A binder for this site on a bacterial cupin domain-containing protein faced a mixed chemical problem. Aromatic and aliphatic side chains lay among glycines on a stretch of strands and loops, close to amides, hydroxyls and charged groups. Covering such a surface displaces water from nonpolar and polar atoms alike, and the polar ones then need new partners.

Target sequence: MLKFIAASAFSTPDNGQSRREGQLSDGRAAAEVRFDAGAFGQLQKRDDAVQIRVIDGEFEFTVGSDILLLQAGESVTVAAQVPSGCFCLAAGTLLEIRIVG

Starting minibinder, 93 residues: MKPKTIVYYYRSGDKLYVQIRVEGGGNTLRLYYANNRVSILTDDAEMIEYEAKDLDSVIDIEYAKPFLTPEEMELLLEMAKAFKKAVEKFRAQ

Predicted starting complex, target first:
Amino acid sequence: MLKFIAASAFSTPDNGQSRREGQLSDGRAAAEVRFDAGAFGQLQKRDDAVQIRVIDGEFEFTVGSDILLLQAGESVTVAAQVPSGCFCLAAGTLLEIRIVG
Amino acid sequence: MKPKTIVYYYRSGDKLYVQIRVEGGGNTLRLYYANNRVSILTDDAEMIEYEAKDLDSVIDIEYAKPFLTPEEMELLLEMAKAFKKAVEKFRAQ
Repeated sequence: MLKFIAASAFSTPDNGQSRREGQLSDGRAAAEVRFDAGAFGQLQKRDDAVQIRVIDGEFEFTVGSDILLLQAGESVTVAAQVPSGCFCLAAGTLLEIRIVG
Repeated sequence: MKPKTIVYYYRSGDKLYVQIRVEGGGNTLRLYYANNRVSILTDDAEMIEYEAKDLDSVIDIEYAKPFLTPEEMELLLEMAKAFKKAVEKFRAQ
């Protein structure tokens, strides 16, 4: 089972969020992001595909033209250049895993 | 039919963060506003981005117009009404 290995402490909270970079035990780059309820991830396009896993809490994701409600243990994959964002419905943590092309 | 509007907003100190989703006529328009950055997402995943100088300039109809169909423009107008209400609530606190 893959485990997240943090490279640093969580950043100083900003925009209801704090972030720490790291990697999975298989070497893939990853990050944990903590959200207050009501905070949201700004809409963005990424250069690489990512898998976003909900560690705890509840989130509404926008992925391209889809809207997904995700809870702990659930995930979504966002292809490169696909716009995505999220809204935190219940305070929680996301794990963002870079997918190597 | 009247568009369906869903507003999420978050206050952190003097900062306002807003998401709005407007659905109508088989179309959806989504707004993300934070830190003076505006992102508007269409049904076919086209993203319109710009900076707002202040809260009163977040919905920039002239900038967005070339990117939107007439149907999406109607949703943008509903979005502007919803955003104005969010700003009024924010300023009243």

All structures and changes in binding described here were computed, and none was measured experimentally. Each variant was made from the working design, meaning the best sequence up to that point, and compared with it. The starting design could not be placed on the target with confidence.

### Variant 1: position 33

The mutation p.Tyr33Phe, in the binder's third strand, left predicted binding essentially unchanged. It removed a hydroxyl and preserved the aromatic ring. Neither version had a reliable binding geometry, so contacts could not be compared, and the starting sequence remained the working design.

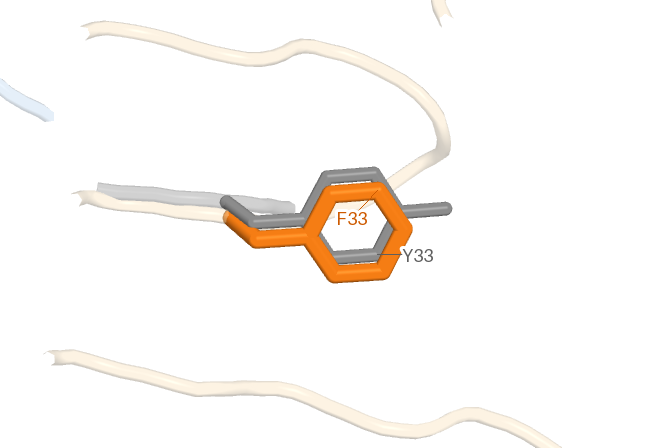
Close-up of p.Tyr33Phe, with the old side chain gray and the new one orange; target residues, blue in these close-ups, were too distant to be drawn here. These views use one predicted model apiece and draw its polar contacts as dashes; the text follows the consensus of the predictions, so the two can differ.

### Variant 2: position 8

In the first strand, p.Tyr8His gave neither a predicted gain nor a loss and was set aside. With a smaller, more polar ring in place of the phenol, the binder's position on the target was still unresolved.

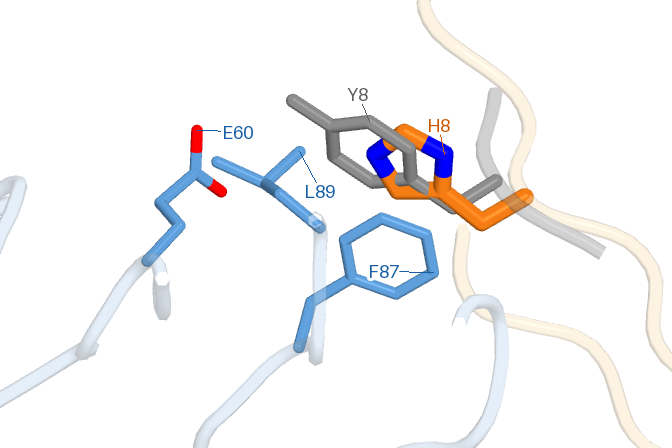
The p.Tyr8His mutation with target Glu60, Phe87 and Leu89.

### Variant 3: position 17

The second-strand mutation p.Tyr17Asn produced a predicted gain and entered the working design. No contacts could be assigned to Tyr17, whereas Asn17 hydrogen-bonded to target Asn15 and lay against target Phe40. A short amide plausibly suited this boundary between a polar loop and an aromatic ring better than a bulky phenol did.

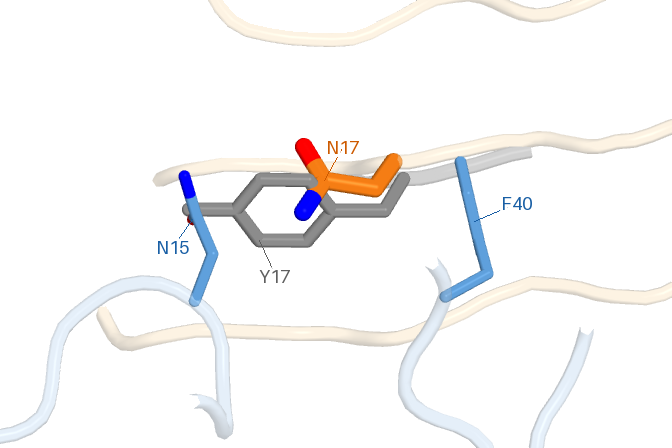
The p.Tyr17Asn mutation beside target Asn15 and Phe40.

### Variant 4: position 43

The calculation was indifferent to p.Asp43Leu, in a binder loop, and the mutation was not kept. Asp43 had only grazed target Ser65, while Leu43 formed a backbone hydrogen bond to it. Such a bond does not require a hydrophobic side chain, and here it brought no evident advantage.

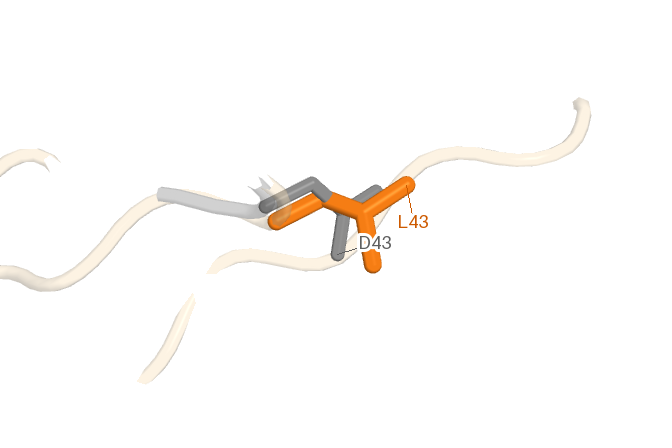
The p.Asp43Leu mutation, with no target residue near enough to draw.

### Variant 5: position 32

With p.Tyr32Phe, in the third strand, the modelled interaction became stronger, and the mutation was retained. Tyr32 had rested on target Phe40 and Leu43 and hydrogen-bonded to Thr62. Phe32 gave up that bond but contacted a wider patch of the target: Phe40, Gln42, Leu43, Thr62 and Gly85. Elsewhere, binder Ala34 met target Phe40, and binder Asp43 gained a backbone hydrogen bond to target Ser65. Losing the hydroxyl may have freed the ring to settle more closely onto the surface.

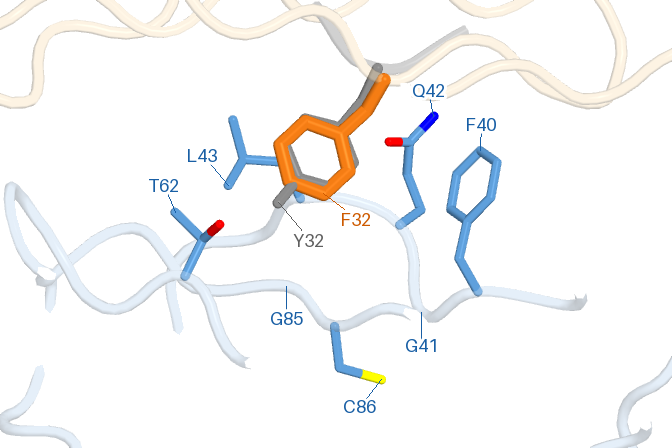
The p.Tyr32Phe mutation among target Phe40, Gly41, Gln42, Leu43, Thr62, Gly85 and Cys86.

### Variant 6: position 37

Introducing p.Arg37Ile into the fourth strand made no appreciable difference to the prediction, so arginine stayed. Arg37 had made marginal contact with target Gln42, and Ile37 bonded to that residue through the backbone. Although β-branched residues generally suit strands, neither that preference nor the hydrogen bond translated into a gain.

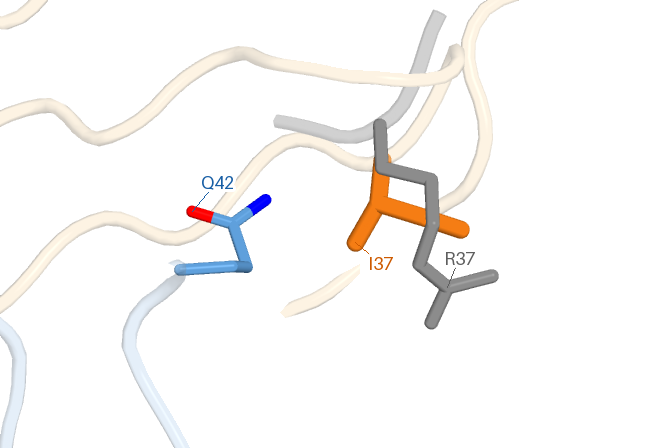
The p.Arg37Ile mutation next to target Gln42.

### Variant 7: position 44

The loop mutation p.Asp44Thr was neutral in the calculation and was not adopted. Asp44 had brushed target Ser65, and Thr44 had no consistent target contact. The backbone hydrogen bond from binder Asp43 to target Ser65 also disappeared, suggesting that it contributed little at this stage.

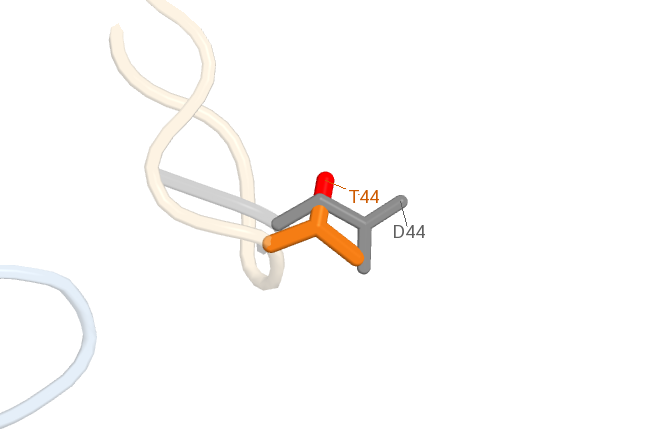
The p.Asp44Thr mutation, with no target residue within drawing range.

### Variant 8: position 12

The calculation favored p.Ser12Asp, in the first strand, and it was carried forward. Ser12 had lain against target Asn15. Asp12 preserved that contact and added a hydrogen bond to the Asn15 backbone, although it also brought a negative charge close to target Asp14. Carboxylates are good acceptors for backbone NH groups, and the new bond presumably outweighed the repulsion.

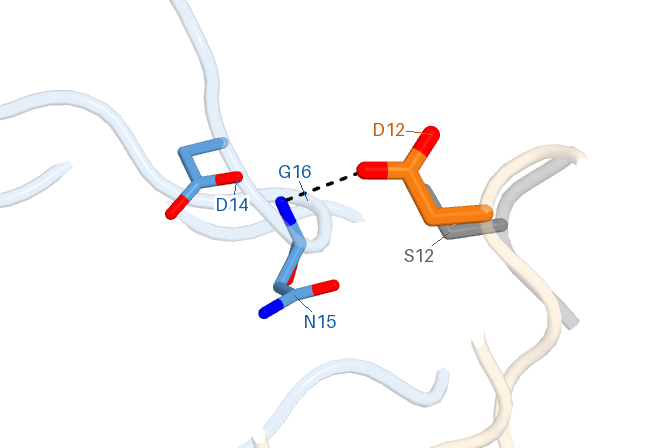
The p.Ser12Asp mutation with target Asp14, Asn15 and Gly16.

### Variant 9: positions 19 and 30

Together, p.Gln19Leu in the second strand and p.Arg30Gln in the third yielded a predicted gain, and both joined the working design. Gln19 had contacted target Phe40 and hydrogen-bonded to the backbone of Cys86. Leu19 instead lay against both Phe40 and Phe87, a reasonable setting for an aliphatic side chain. Arg30 had rested on target Thr62 and Ile67, whereas Gln30 hydrogen-bonded to Thr62.

Binder Lys15 also gained a hydrogen bond to target Asn15. Meanwhile, binder Tyr8 lost its hydrogen bond and packing with target Glu60, and binder Phe32 drew away from target Thr62. Better matching of polar and nonpolar partners could explain the net gain, but neither mutation was tested alone.

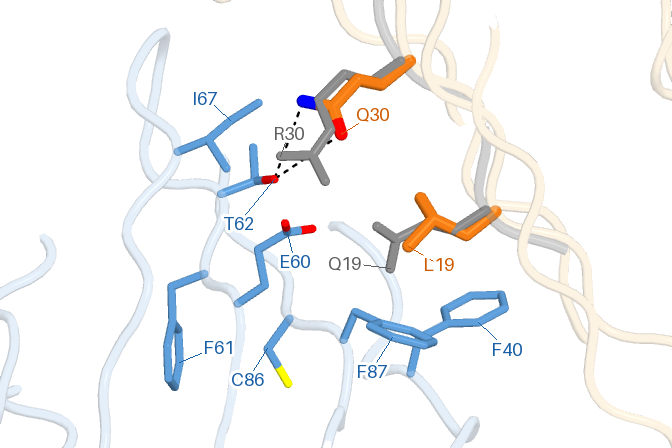
The p.Gln19Leu and p.Arg30Gln mutations with target Phe40, Glu60, Thr62, Ile67, Cys86 and Phe87.

### Variant 10: position 37

Tested in the updated working design, p.Arg37Ile left the modelled interaction about as strong as before and was not kept. By now Arg37 itself formed a backbone hydrogen bond to target Gln42. Ile37 reproduced it, consistent with a contact that depended little on the side chain.

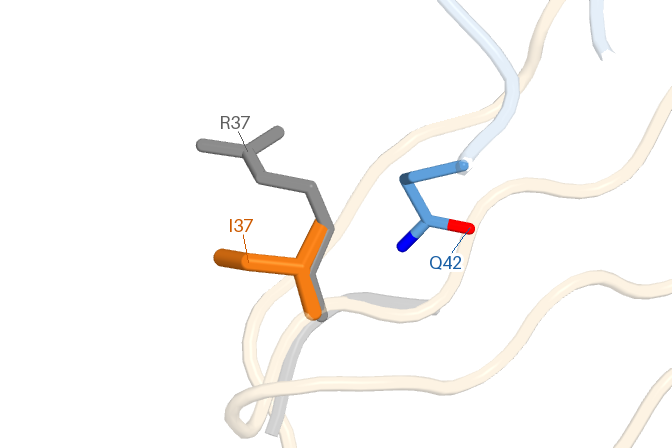
The p.Arg37Ile mutation shown with target Gln42.

### Variant 11: position 8

A predicted loss followed p.Tyr8Thr in the first strand, and tyrosine was retained. Both residues contacted target Phe87, so the contacts alone did not explain the result. The smaller threonine may have covered that ring less effectively. Histidine had been neutral here, but in a design with no reliable binding geometry to disturb.

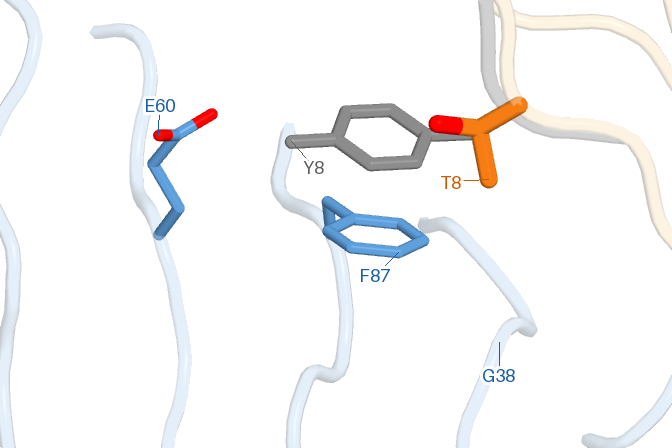
The p.Tyr8Thr mutation with target Gly38, Glu60 and Phe87.

### Variant 12: positions 9 and 43

Combining p.Tyr9Thr in the first strand with the loop mutation p.Asp43Thr strengthened the modelled interaction, and both were kept. Binder residue 9 only skimmed target Gly38 before and after. Asp43 had slipped back to a marginal contact with target Ser65, and Thr43 made a backbone hydrogen bond there. Binder Phe32 also gained a backbone hydrogen bond to target Gln42, and binder Asn35 a hydrogen bond to target Asp14.

These scattered changes suggested a small adjustment in how the binder sat, which could not be assigned to either mutation. The Ser65 bond alone seemed an insufficient explanation, since Leu43 had formed it without benefit.

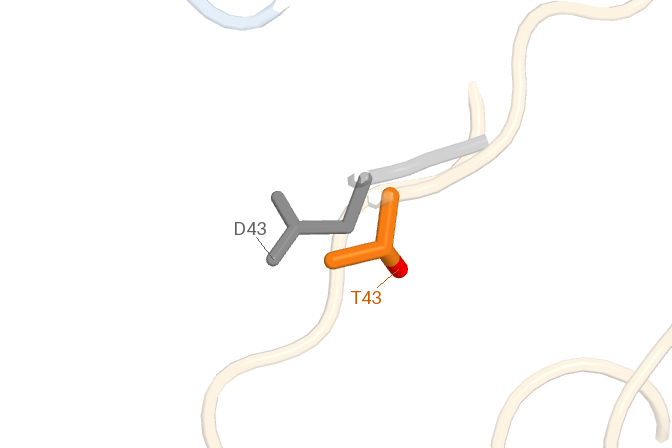
The p.Asp43Thr mutation, with no target residue close enough to appear.

### Variant 13: position 23

Predicted binding held level with p.Glu23Phe, in the second strand, and the working design stayed as it was. Glu23 had scarcely reached target Ile67, whereas Phe23 packed against it. The added nonpolar contact may have been too peripheral to matter.

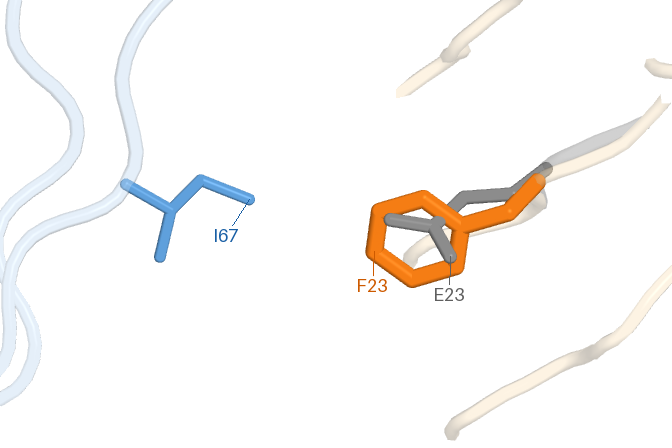
The p.Glu23Phe mutation beside target Ile67.

### Variant 14: positions 12 and 45

Pairing p.Asp12Thr in the first strand with p.Ala45His in the fifth caused a large predicted loss, and both were discarded. Thr12 no longer bonded to the backbone of target Asn15 and kept only a faint contact with that residue, although the like-charge pairing with target Asp14 was gone. Ala45 had touched target Gly64. His45 did too, and also packed against Ser65, hydrogen-bonding to its side chain and backbone. The bonds from binder Asn35 to target Asp14 and from binder Thr43 to target Ser65 were lost.

The earlier gain from Asp12 made its removal a plausible cause, but the bulkier histidine could also have displaced the neighbouring binder loop. The two effects were not separated.

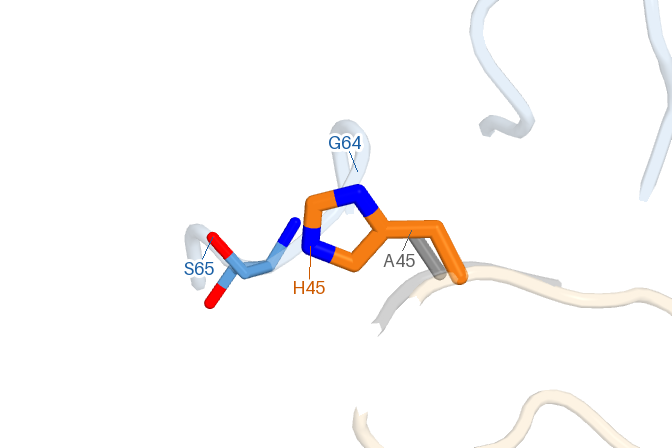
The p.Ala45His mutation with target Gly64 and Ser65.

### Variant 15: position 17

The second-strand mutation p.Asn17Asp was neither favored nor disfavored, and asparagine remained. Both residues hydrogen-bonded to target Asn15 and lay against Asn15 and Phe40. Taken with the earlier replacement of tyrosine, this suggested that compact shape and hydrogen bonding mattered more here than charge.

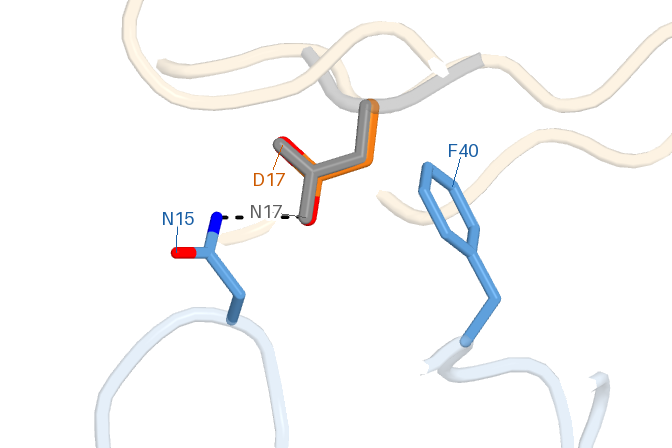
The p.Asn17Asp mutation with target Asn15 and Phe40.

### Variant 16: position 32

Enlarging the third-strand ring through p.Phe32Trp had no clear effect on computed binding and was not carried forward. Trp32 preserved the contacts of Phe32 with target Phe40, Gln42, Leu43 and Gly85, including the backbone hydrogen bond to Gln42, and also reached Gly41, Thr62 and Cys86. The patch accommodated the indole, but phenylalanine apparently already supplied the useful packing.

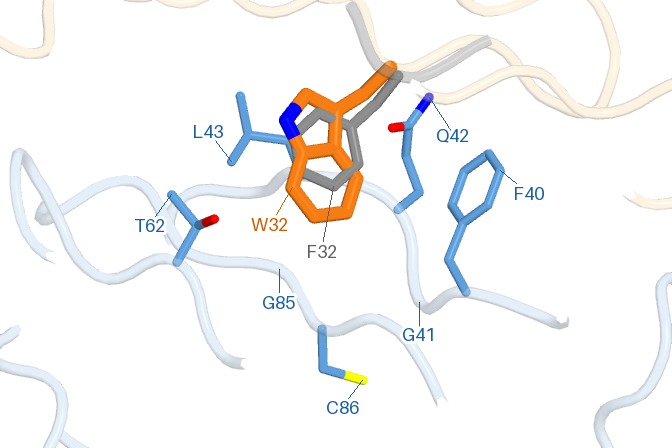
The p.Phe32Trp mutation among target Phe40, Gly41, Gln42, Leu43, Thr62, Gly85 and Cys86.

### The final design and the site's preferences

Variant 12 was the best design overall, with a confidently modelled interface and a large predicted gain over the start. It carried p.Tyr9Thr, p.Ser12Asp, p.Tyr17Asn, p.Gln19Leu, p.Arg30Gln, p.Tyr32Phe and p.Asp43Thr.

Final sequence: MKPKTIVYTYRDGDKLNVLIRVEGGGNTLQLFYANNRVSILTTDAEMIEYEAKDLDSVIDIEYAKPFLTPEEMELLLEMAKAFKKAVEKFRAQ

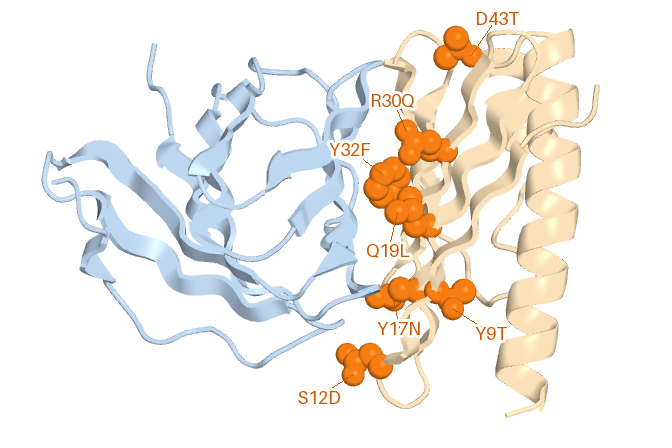
The whole final complex, with the target pale blue, the binder pale orange and side chains that differ from the start as orange spheres.

The predictions favored nonpolar cover for target Phe40, Leu43 and Phe87. On the binder, this meant a ring without a hydroxyl at position 32, tyrosine over threonine at 8, and leucine at 19, the last tested only alongside Gln30, the partner of target Thr62. Binder Ala34, Ser39, Leu41 and Met47 extended this packing but were never varied.

At the target's Asp14–Asn15 loop, the calculation favored short hydrogen-bonding side chains: aspartate at binder position 12, and asparagine or aspartate at 17. Binder Lys15 and Asn35 also engaged this loop, while binder Tyr10 hydrogen-bonded to target Asp36 and binder Arg21 formed a salt bridge with target Glu60, although none of these was mutated. Binder positions 37 and 43 supplied backbone hydrogen bonds.

Hydrophobic replacements at binder positions 23, 37 and 43 offered no predicted benefit, nor did a larger ring at 32. The choices that the predictions disfavored were tyrosine at 17 or 32, serine at 12, threonine at 8 and, most markedly, threonine at 12 combined with histidine at 45.